# Nanobody variants against a Lachnoanaerobaculum DUF1492 protein

The starting design was a 119-residue nanobody that sat against a helical surface of its target, a DUF1492 domain-containing protein from Lachnoanaerobaculum. All structures and binding effects described here were computed, not measured.

Target sequence: MTAKEYLRQLKTLDCLIKAKELEKERLISLAEKVSVSLSEKVQGGSGGGAENAIVDSVDLEKEITADIKKLVELLEEARGFINKLDNERYKAVLSMRYISDMTFETIADTMHYSLGTIHNLHARGLKEFDKVFSEKK

Starting nanobody: EVQLVESGGGLVQPGRSLTLSCAASGFTAGNPQMGWYRQAPGKQRELVAAISSGGTNYADSVKGRFTISRDNAKNSIYLQMNSLRPEDTALYYCARVHYNHGYWFAFYWGQGTQVTVSS

The two are predicted to dock like this:
Amino acid sequence: MTAKEYLRQLKTLDCLIKAKELEKERLISLAEKVSVSLSEKVQGGSGGGAENAIVDSVDLEKEITADIKKLVELLEEARGFINKLDNERYKAVLSMRYISDMTFETIADTMHYSLGTIHNLHARGLKEFDKVFSEKK
Amino acid sequence: EVQLVESGGGLVQPGRSLTLSCAASGFTAGNPQMGWYRQAPGKQRELVAAISSGGTNYADSVKGRFTISRDNAKNSIYLQMNSLRPEDTALYYCARVHYNHGYWFAFYWGQGTQVTVSS
């Protein structure tokens, strides 16, 4: 796994967690809709669709919790690697990009540099990060 | 290992105040996101307050009455609960949390401390 692939997995996992939370919300809403319908009409009927949606939402909640633990571990590890860099500008750009999830435009505004300068610092910062990441023991 | 230990719960009269404490250990991060949840009998757990490096967040039902705070030297968080109401009766949990795209996720929990508000 390259250093860039490693750092990009933070964003990928962050987005995956959001997608799973939305799926979980949809399952809970489906269960509530079925339960309301059953309470209005039910005299002994089955709630199989609502029960299945509740079970699926509990399983998905477990997945979300595991993914959050993984994301927090990766963020802490990535911060540790970034802090080992010698150049403070590389540290700032990589931290803002990958830990704080800022756009390059926002980073440029924050640091008072051109966007081109931020792209150069990012590229050089990634090369230095790759050295630290490749020496991971 | 992560450990979260709550204290300060008890029986109080309506309108009174109570302070909950949570001692945290086992984290490698220096300023983790933390929160307080509560679970009333027959209800789901709900977020009451959260604290991060970027500030604090509160449930609408407690805003203006409850204050979350942190003491980094003691690795502890607190919940100051003022103007307590019978509706605040619940088991209160300390949690390590993560904010993701509009949602707070708890992924480590304490044992909980009971708060009962009744005359």

Numbering runs sequentially along each chain, without an antibody scheme. The binder's CDR3 loop made most of the contacts. Its His98, Phe105 and Phe107 covered a nonpolar patch formed by target Ile17, Ile64, Ile68, Leu71 and Val72, while its Tyr108 leaned on target Lys69. Binder Asn100 and His101 hydrogen-bonded to target Asp14, and binder Tyr103 to target Glu25. Target Glu76 formed a salt bridge with binder Arg96 and also met Thr28 and Ala29 of CDR1.

Round 1. Predicted binding for Phe105Ile+Phe107Thr showed a loss relative to the starting design, which remained the current lead. Binder Phe105 had rested against target Ile17, Glu21, Ile64 and Ile68, and Phe107 against target Ile68, Lys69 and Val72. The variant could not be placed reliably, and the effects of losing each ring could not be separated.

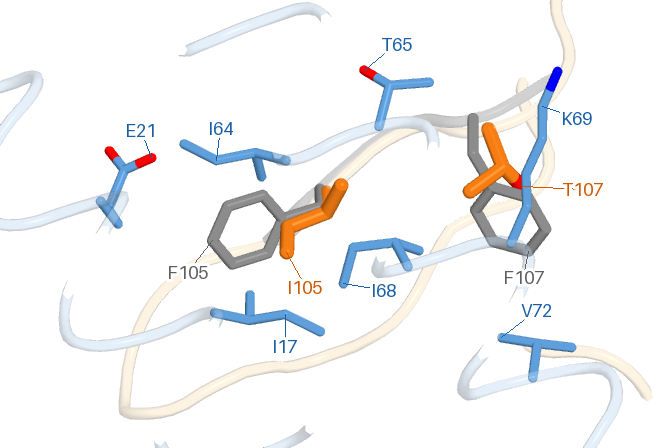
Phe105Ile+Phe107Thr is overlaid on the earlier pose near target Ile64, Ile68 and Val72, with old side chains gray, new ones orange and target residues blue. These views use one predicted model apiece and draw its polar contacts as dashes; the discussion ignores those that don't recur across predictions.

Round 2. The prediction marked Asn100Tyr+Phe107Arg as probably a worse binder. It removed the amide that had bonded to target Asp14 and put a positive charge where a ring had touched target Lys69. Either could have hurt, but no dependable pose emerged.

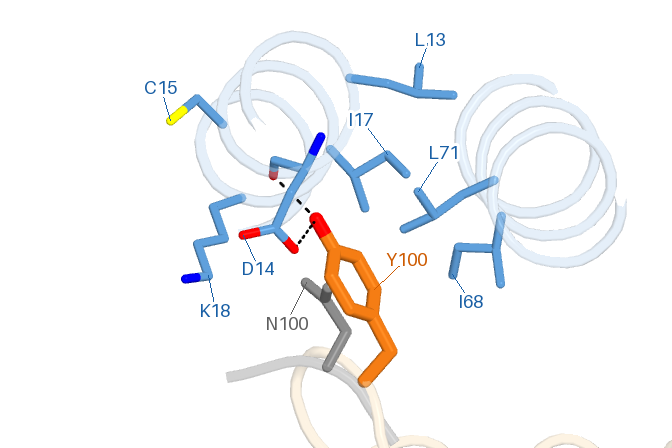
Asn100Tyr is shown with target Asp14, Ile17 and Lys18.

Round 3. On this prediction, Thr28Asn+Phe107Asp would make binding weaker. Binder Thr28 had hydrogen-bonded to target Glu76, and the new contacts were uncertain. A carboxylate at binder position 107 would plausibly be costly to bury against target Ile68 and Val72, although it was not tested alone.

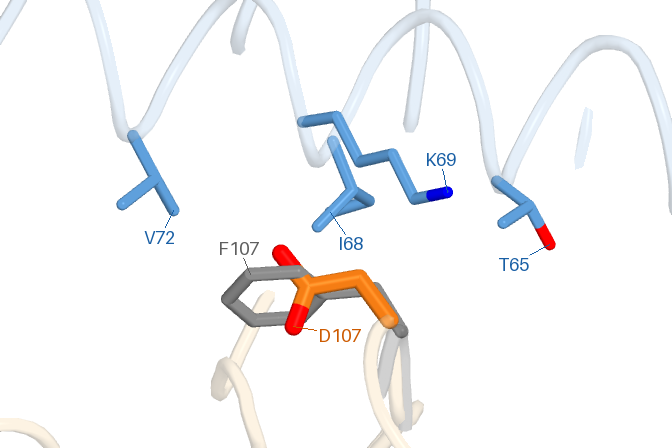
Phe107Asp is overlaid on the earlier pose beside target Ile68, Lys69 and Val72.

Round 4. The expectation from modelling was that Tyr103Glu weakened binding. The binder's tyrosine had lain against target Glu21 and Glu25, hydrogen-bonding to the latter. No trustworthy pose resulted, but repulsion between the new glutamate and those acids seemed a likely cause.

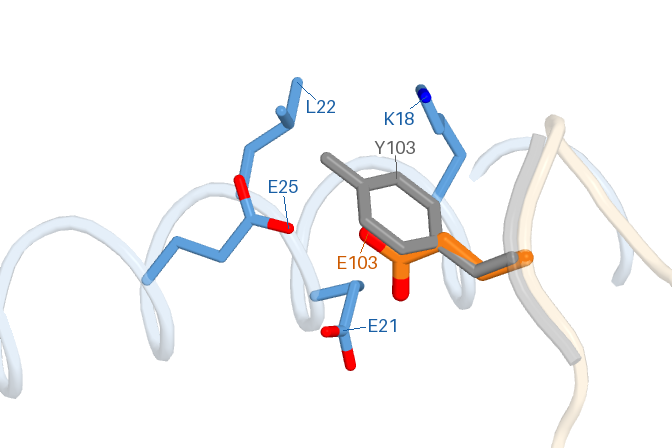
Tyr103Glu is overlaid on the earlier pose near target Glu21 and Glu25.

Round 5. For Phe105Val+Ala106Glu, computed binding fell below that of the current lead. The pair shortened a side chain on the nonpolar patch and added a charge where binder Ala106 had only grazed target Thr65. The variant's placement was unclear, and neither replacement could be blamed individually.

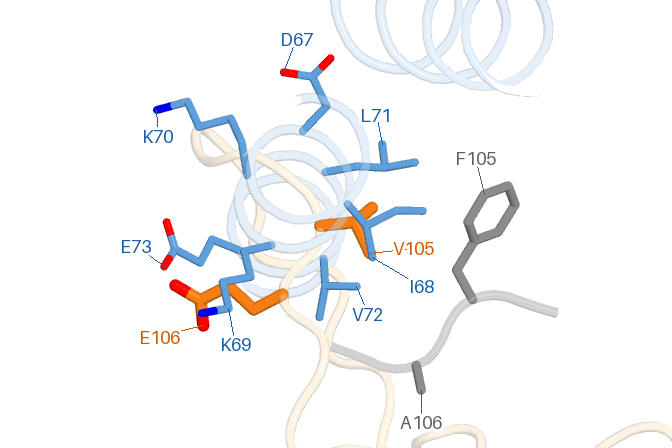
Phe105Val+Ala106Glu is overlaid on the earlier pose with target Ile68, Lys69 and Val72.

Round 6. Phe107Tyr was annotated as probably a worse binder in the model. It merely added a hydroxyl to the ring that had covered target Ile68, Lys69 and Val72. The structure was uncertain, but this single change suggested that the site disfavored extra polarity or length.

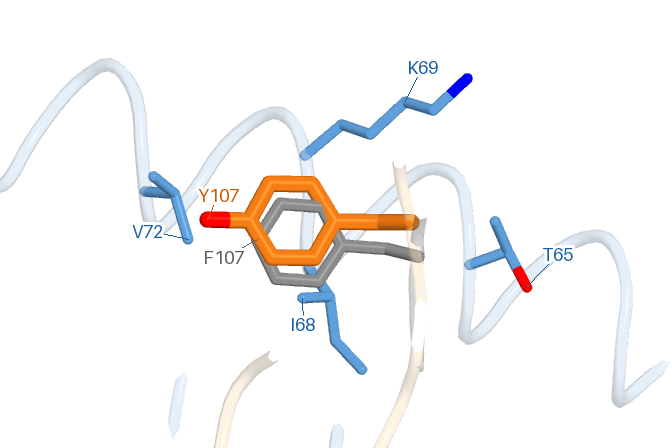
Phe107Tyr is shown with target Thr65, Ile68, Lys69 and Val72.

Round 7. Ala29Ser+Tyr103Arg was predicted to make binding far stronger, and it became the current lead. Binder Ser29 touched target Glu76 as alanine had. Binder Arg103 gave up the tyrosine's hydrogen bond to target Glu25 and formed salt bridges with target Glu21 and Glu61, despite the nearby positive charge of target Lys24. Binder Asn100 also gained contact with target Ile68. Pairing a long cationic side chain with these acids was the likeliest explanation, though a contribution from the serine could not be excluded.

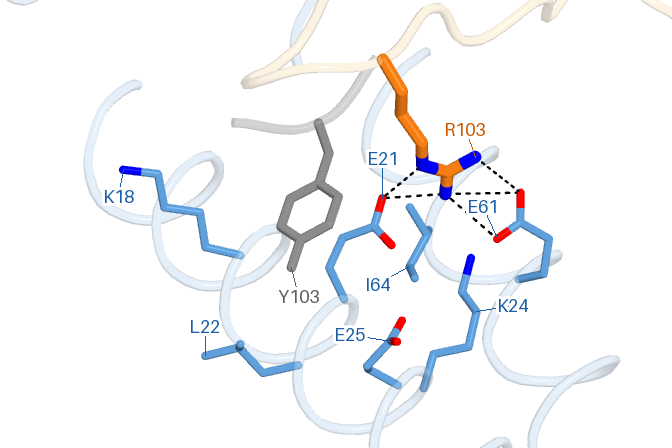
Tyr103Arg is shown among target Glu21, Lys24, Glu25 and Glu61.

Round 8. The model suggested that Thr28Asn+His101Arg strengthened binding, and both replacements were carried forward. Binder Arg101 exchanged the histidine's hydrogen bond to target Asp14 for a salt bridge and still lay along target Lys18. Binder Asn28 only brushed target Glu76, losing the threonine's hydrogen bond. Elsewhere, binder Tyr108 gained a hydrogen bond to target Glu73, while binder Asn100 lost its bond to Asp14. The new charge pair may have outweighed the losses, but its share was not isolated.

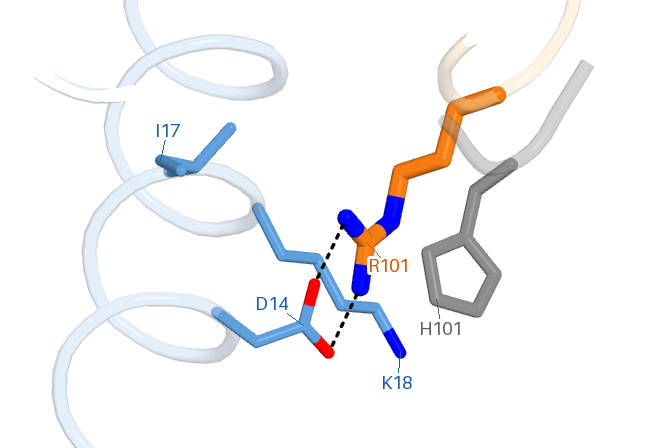
His101Arg is shown with target Asp14, Ile17 and Lys18.

Round 9. Modelled binding for Phe105Val showed a gain over the current lead, which the variant replaced. The binder's phenylalanine had contacted target Ile64 and Ile68, whereas valine met Thr65 and Ile68. New hydrogen bonds joined binder Asn100 to target Glu21 and binder Arg101 to the backbone of target Asp14, so the smaller side chain may have let the loop settle better. The loss in round 5 therefore probably reflected Ala106Glu or the earlier sequence background.

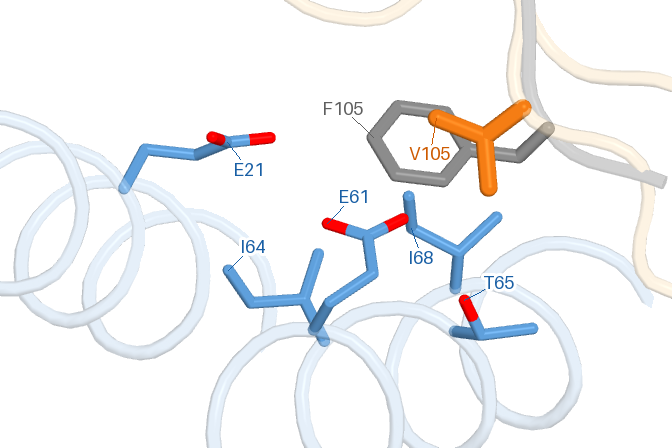
Phe105Val is shown beside target Ile64, Thr65 and Ile68.

Round 10. The prediction marked Arg96Tyr+His98Phe as probably a far worse binder. Tyrosine could not reproduce the salt bridge from binder Arg96 to target Glu76, and phenylalanine added bulk where binder His98 had fitted against target Ile68 and Val72. Without a credible pose, both remained possible causes.

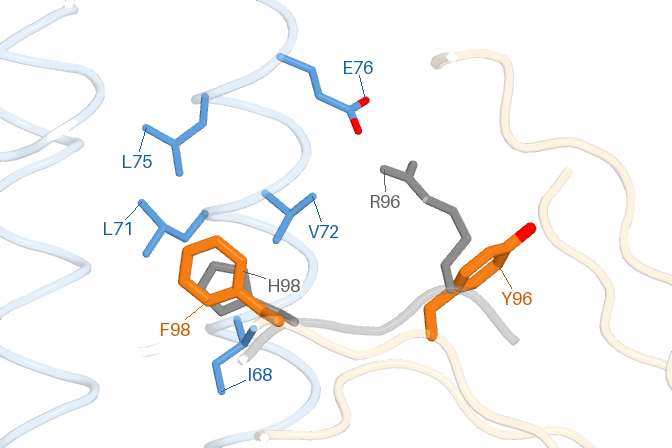
Arg96Tyr+His98Phe is shown with target Ile68, Val72 and Glu76.

Round 11. As computed, Arg103Gln+Phe107Tyr would make binding much weaker. Binder Gln103 made no lasting contact, forfeiting the salt bridges to target Glu21 and Glu61, while binder Tyr107 kept the ring against target Lys69 and Val72. The contacts pointed to the lost charge, although Phe107Tyr alone had also been unfavorable in round 6.

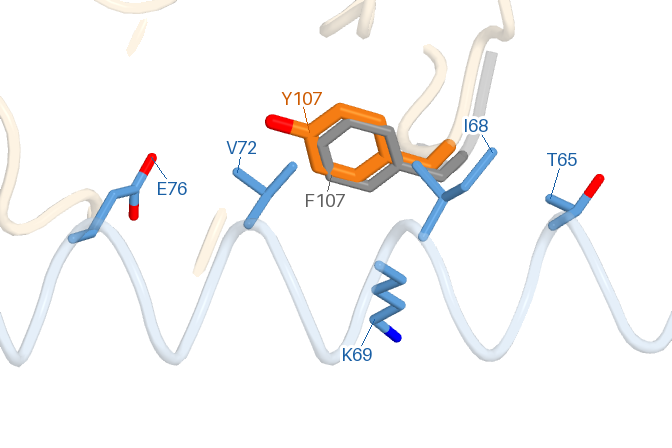
Phe107Tyr is shown near target Lys69, Val72 and Glu76.

Round 12. The expectation was that Arg101Val+Ala106His greatly weakened binding. Binder Val101 touched target Lys18 and Glu21 but lost both the salt bridge and the backbone hydrogen bond to target Asp14. Binder His106, like alanine, scarcely reached target Thr65. Added packing of binder Asn100 against target Glu21 and binder Phe107 against target Ile68 apparently did not compensate.

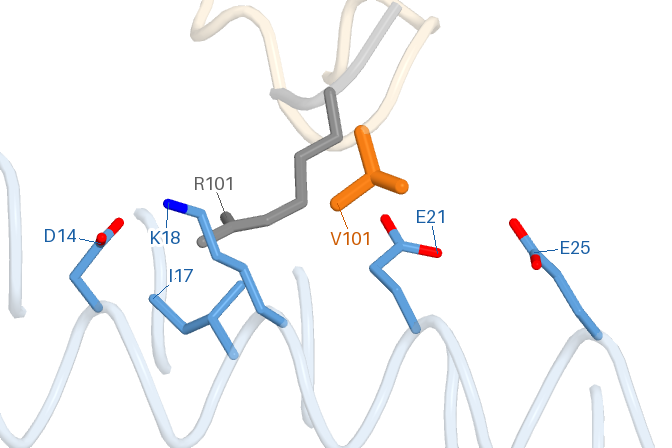
Arg101Val is shown with target Asp14, Lys18 and Glu21.

Round 13. For Arg96Phe+Arg101Tyr, the predicted result was a large loss of binding relative to the current lead. Binder Phe96 had no stable partner. Binder Tyr101 hydrogen-bonded to the side chain and backbone of target Asp14, and binder Phe27 gained contact with target Val72 and Glu76. The salt bridges to Glu76 and Asp14 were gone, however, suggesting that neutral contacts were poor substitutes.

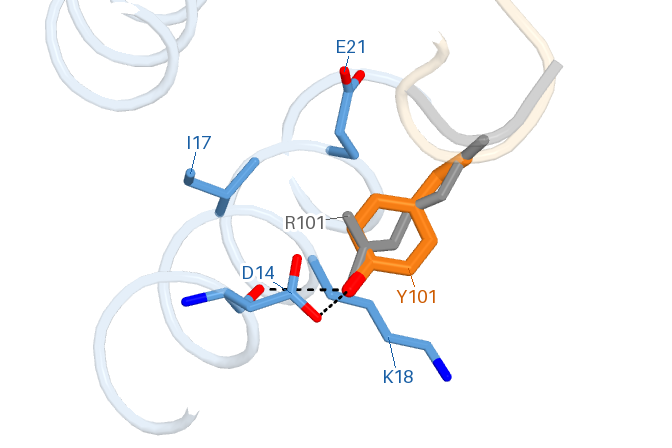
Arg101Tyr is shown beside target Asp14, Ile17 and Lys18.

Round 14. Arg101Ile+Phe107Glu was annotated as probably a much poorer binder in the model. No reliable pose was found. The pair plausibly mismatched both sites, offering a hydrocarbon to target Asp14 and an acid to the surface around target Val72.

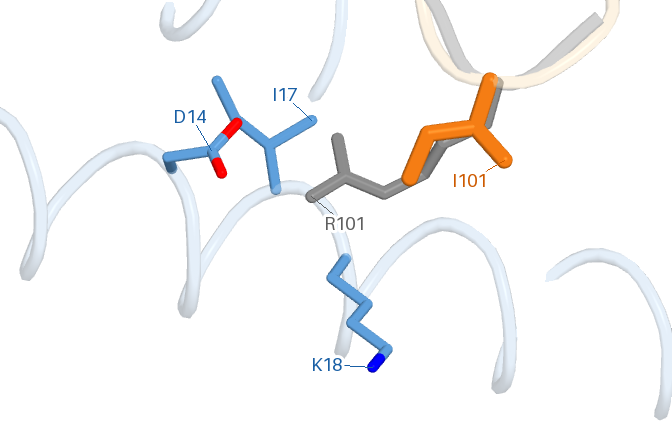
Arg101Ile is overlaid on the earlier pose near target Asp14 and Lys18.

Round 15. On this prediction, Phe107Gln would make binding far weaker. The binder's ring had rested on target Lys69 and Val72, and the variant's position was unresolved. A flexible polar amide presumably could not replace that flat nonpolar surface.

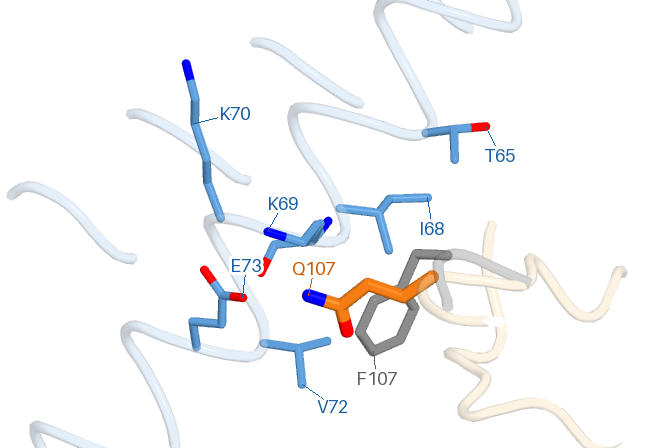
Phe107Gln is overlaid on the earlier pose beside target Lys69 and Val72.

The best design overall came from round 9 and carried Thr28Asn+Ala29Ser+His101Arg+Tyr103Arg+Phe105Val. It was predicted to bind far better than the start, with a confidently modelled interface.

Final nanobody: EVQLVESGGGLVQPGRSLTLSCAASGFNSGNPQMGWYRQAPGKQRELVAAISSGGTNYADSVKGRFTISRDNAKNSIYLQMNSLRPEDTALYYCARVHYNRGRWVAFYWGQGTQVTVSS

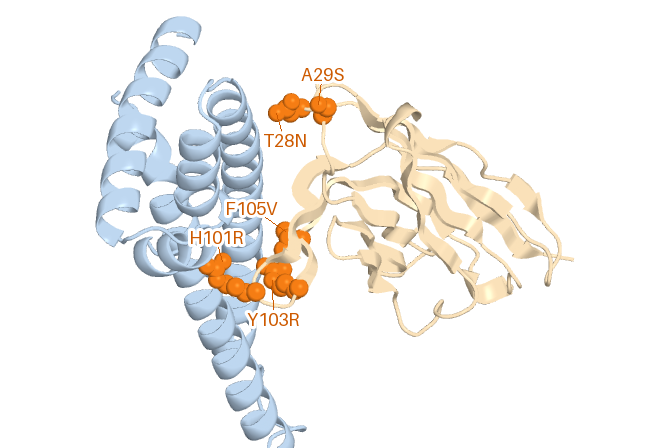
The whole final complex is shown with the target pale blue, the binder pale orange and side chains that differ from the start as orange spheres.

Against this target, the predictions favored a CDR3 with a nonpolar center flanked by positive charges. Binder Arg96 paired with target Glu76, Arg101 with target Asp14, and Arg103 with target Glu21 and Glu61. Between them, binder His98, Asn100, a compact Val105 and Phe107 covered the surface around target Ile68 and Val72, with Asn100 also bonding to target Glu21 and Tyr108 resting on target Lys69. The CDR1 replacements had no separately demonstrated benefit.

The predictions disfavored an acid at binder position 103 and every polar or charged substitute tried for Phe107, even tyrosine. Every variant that removed one of the three arginines also fared far worse, although each carried a second replacement, so the computed evidence favored keeping all three.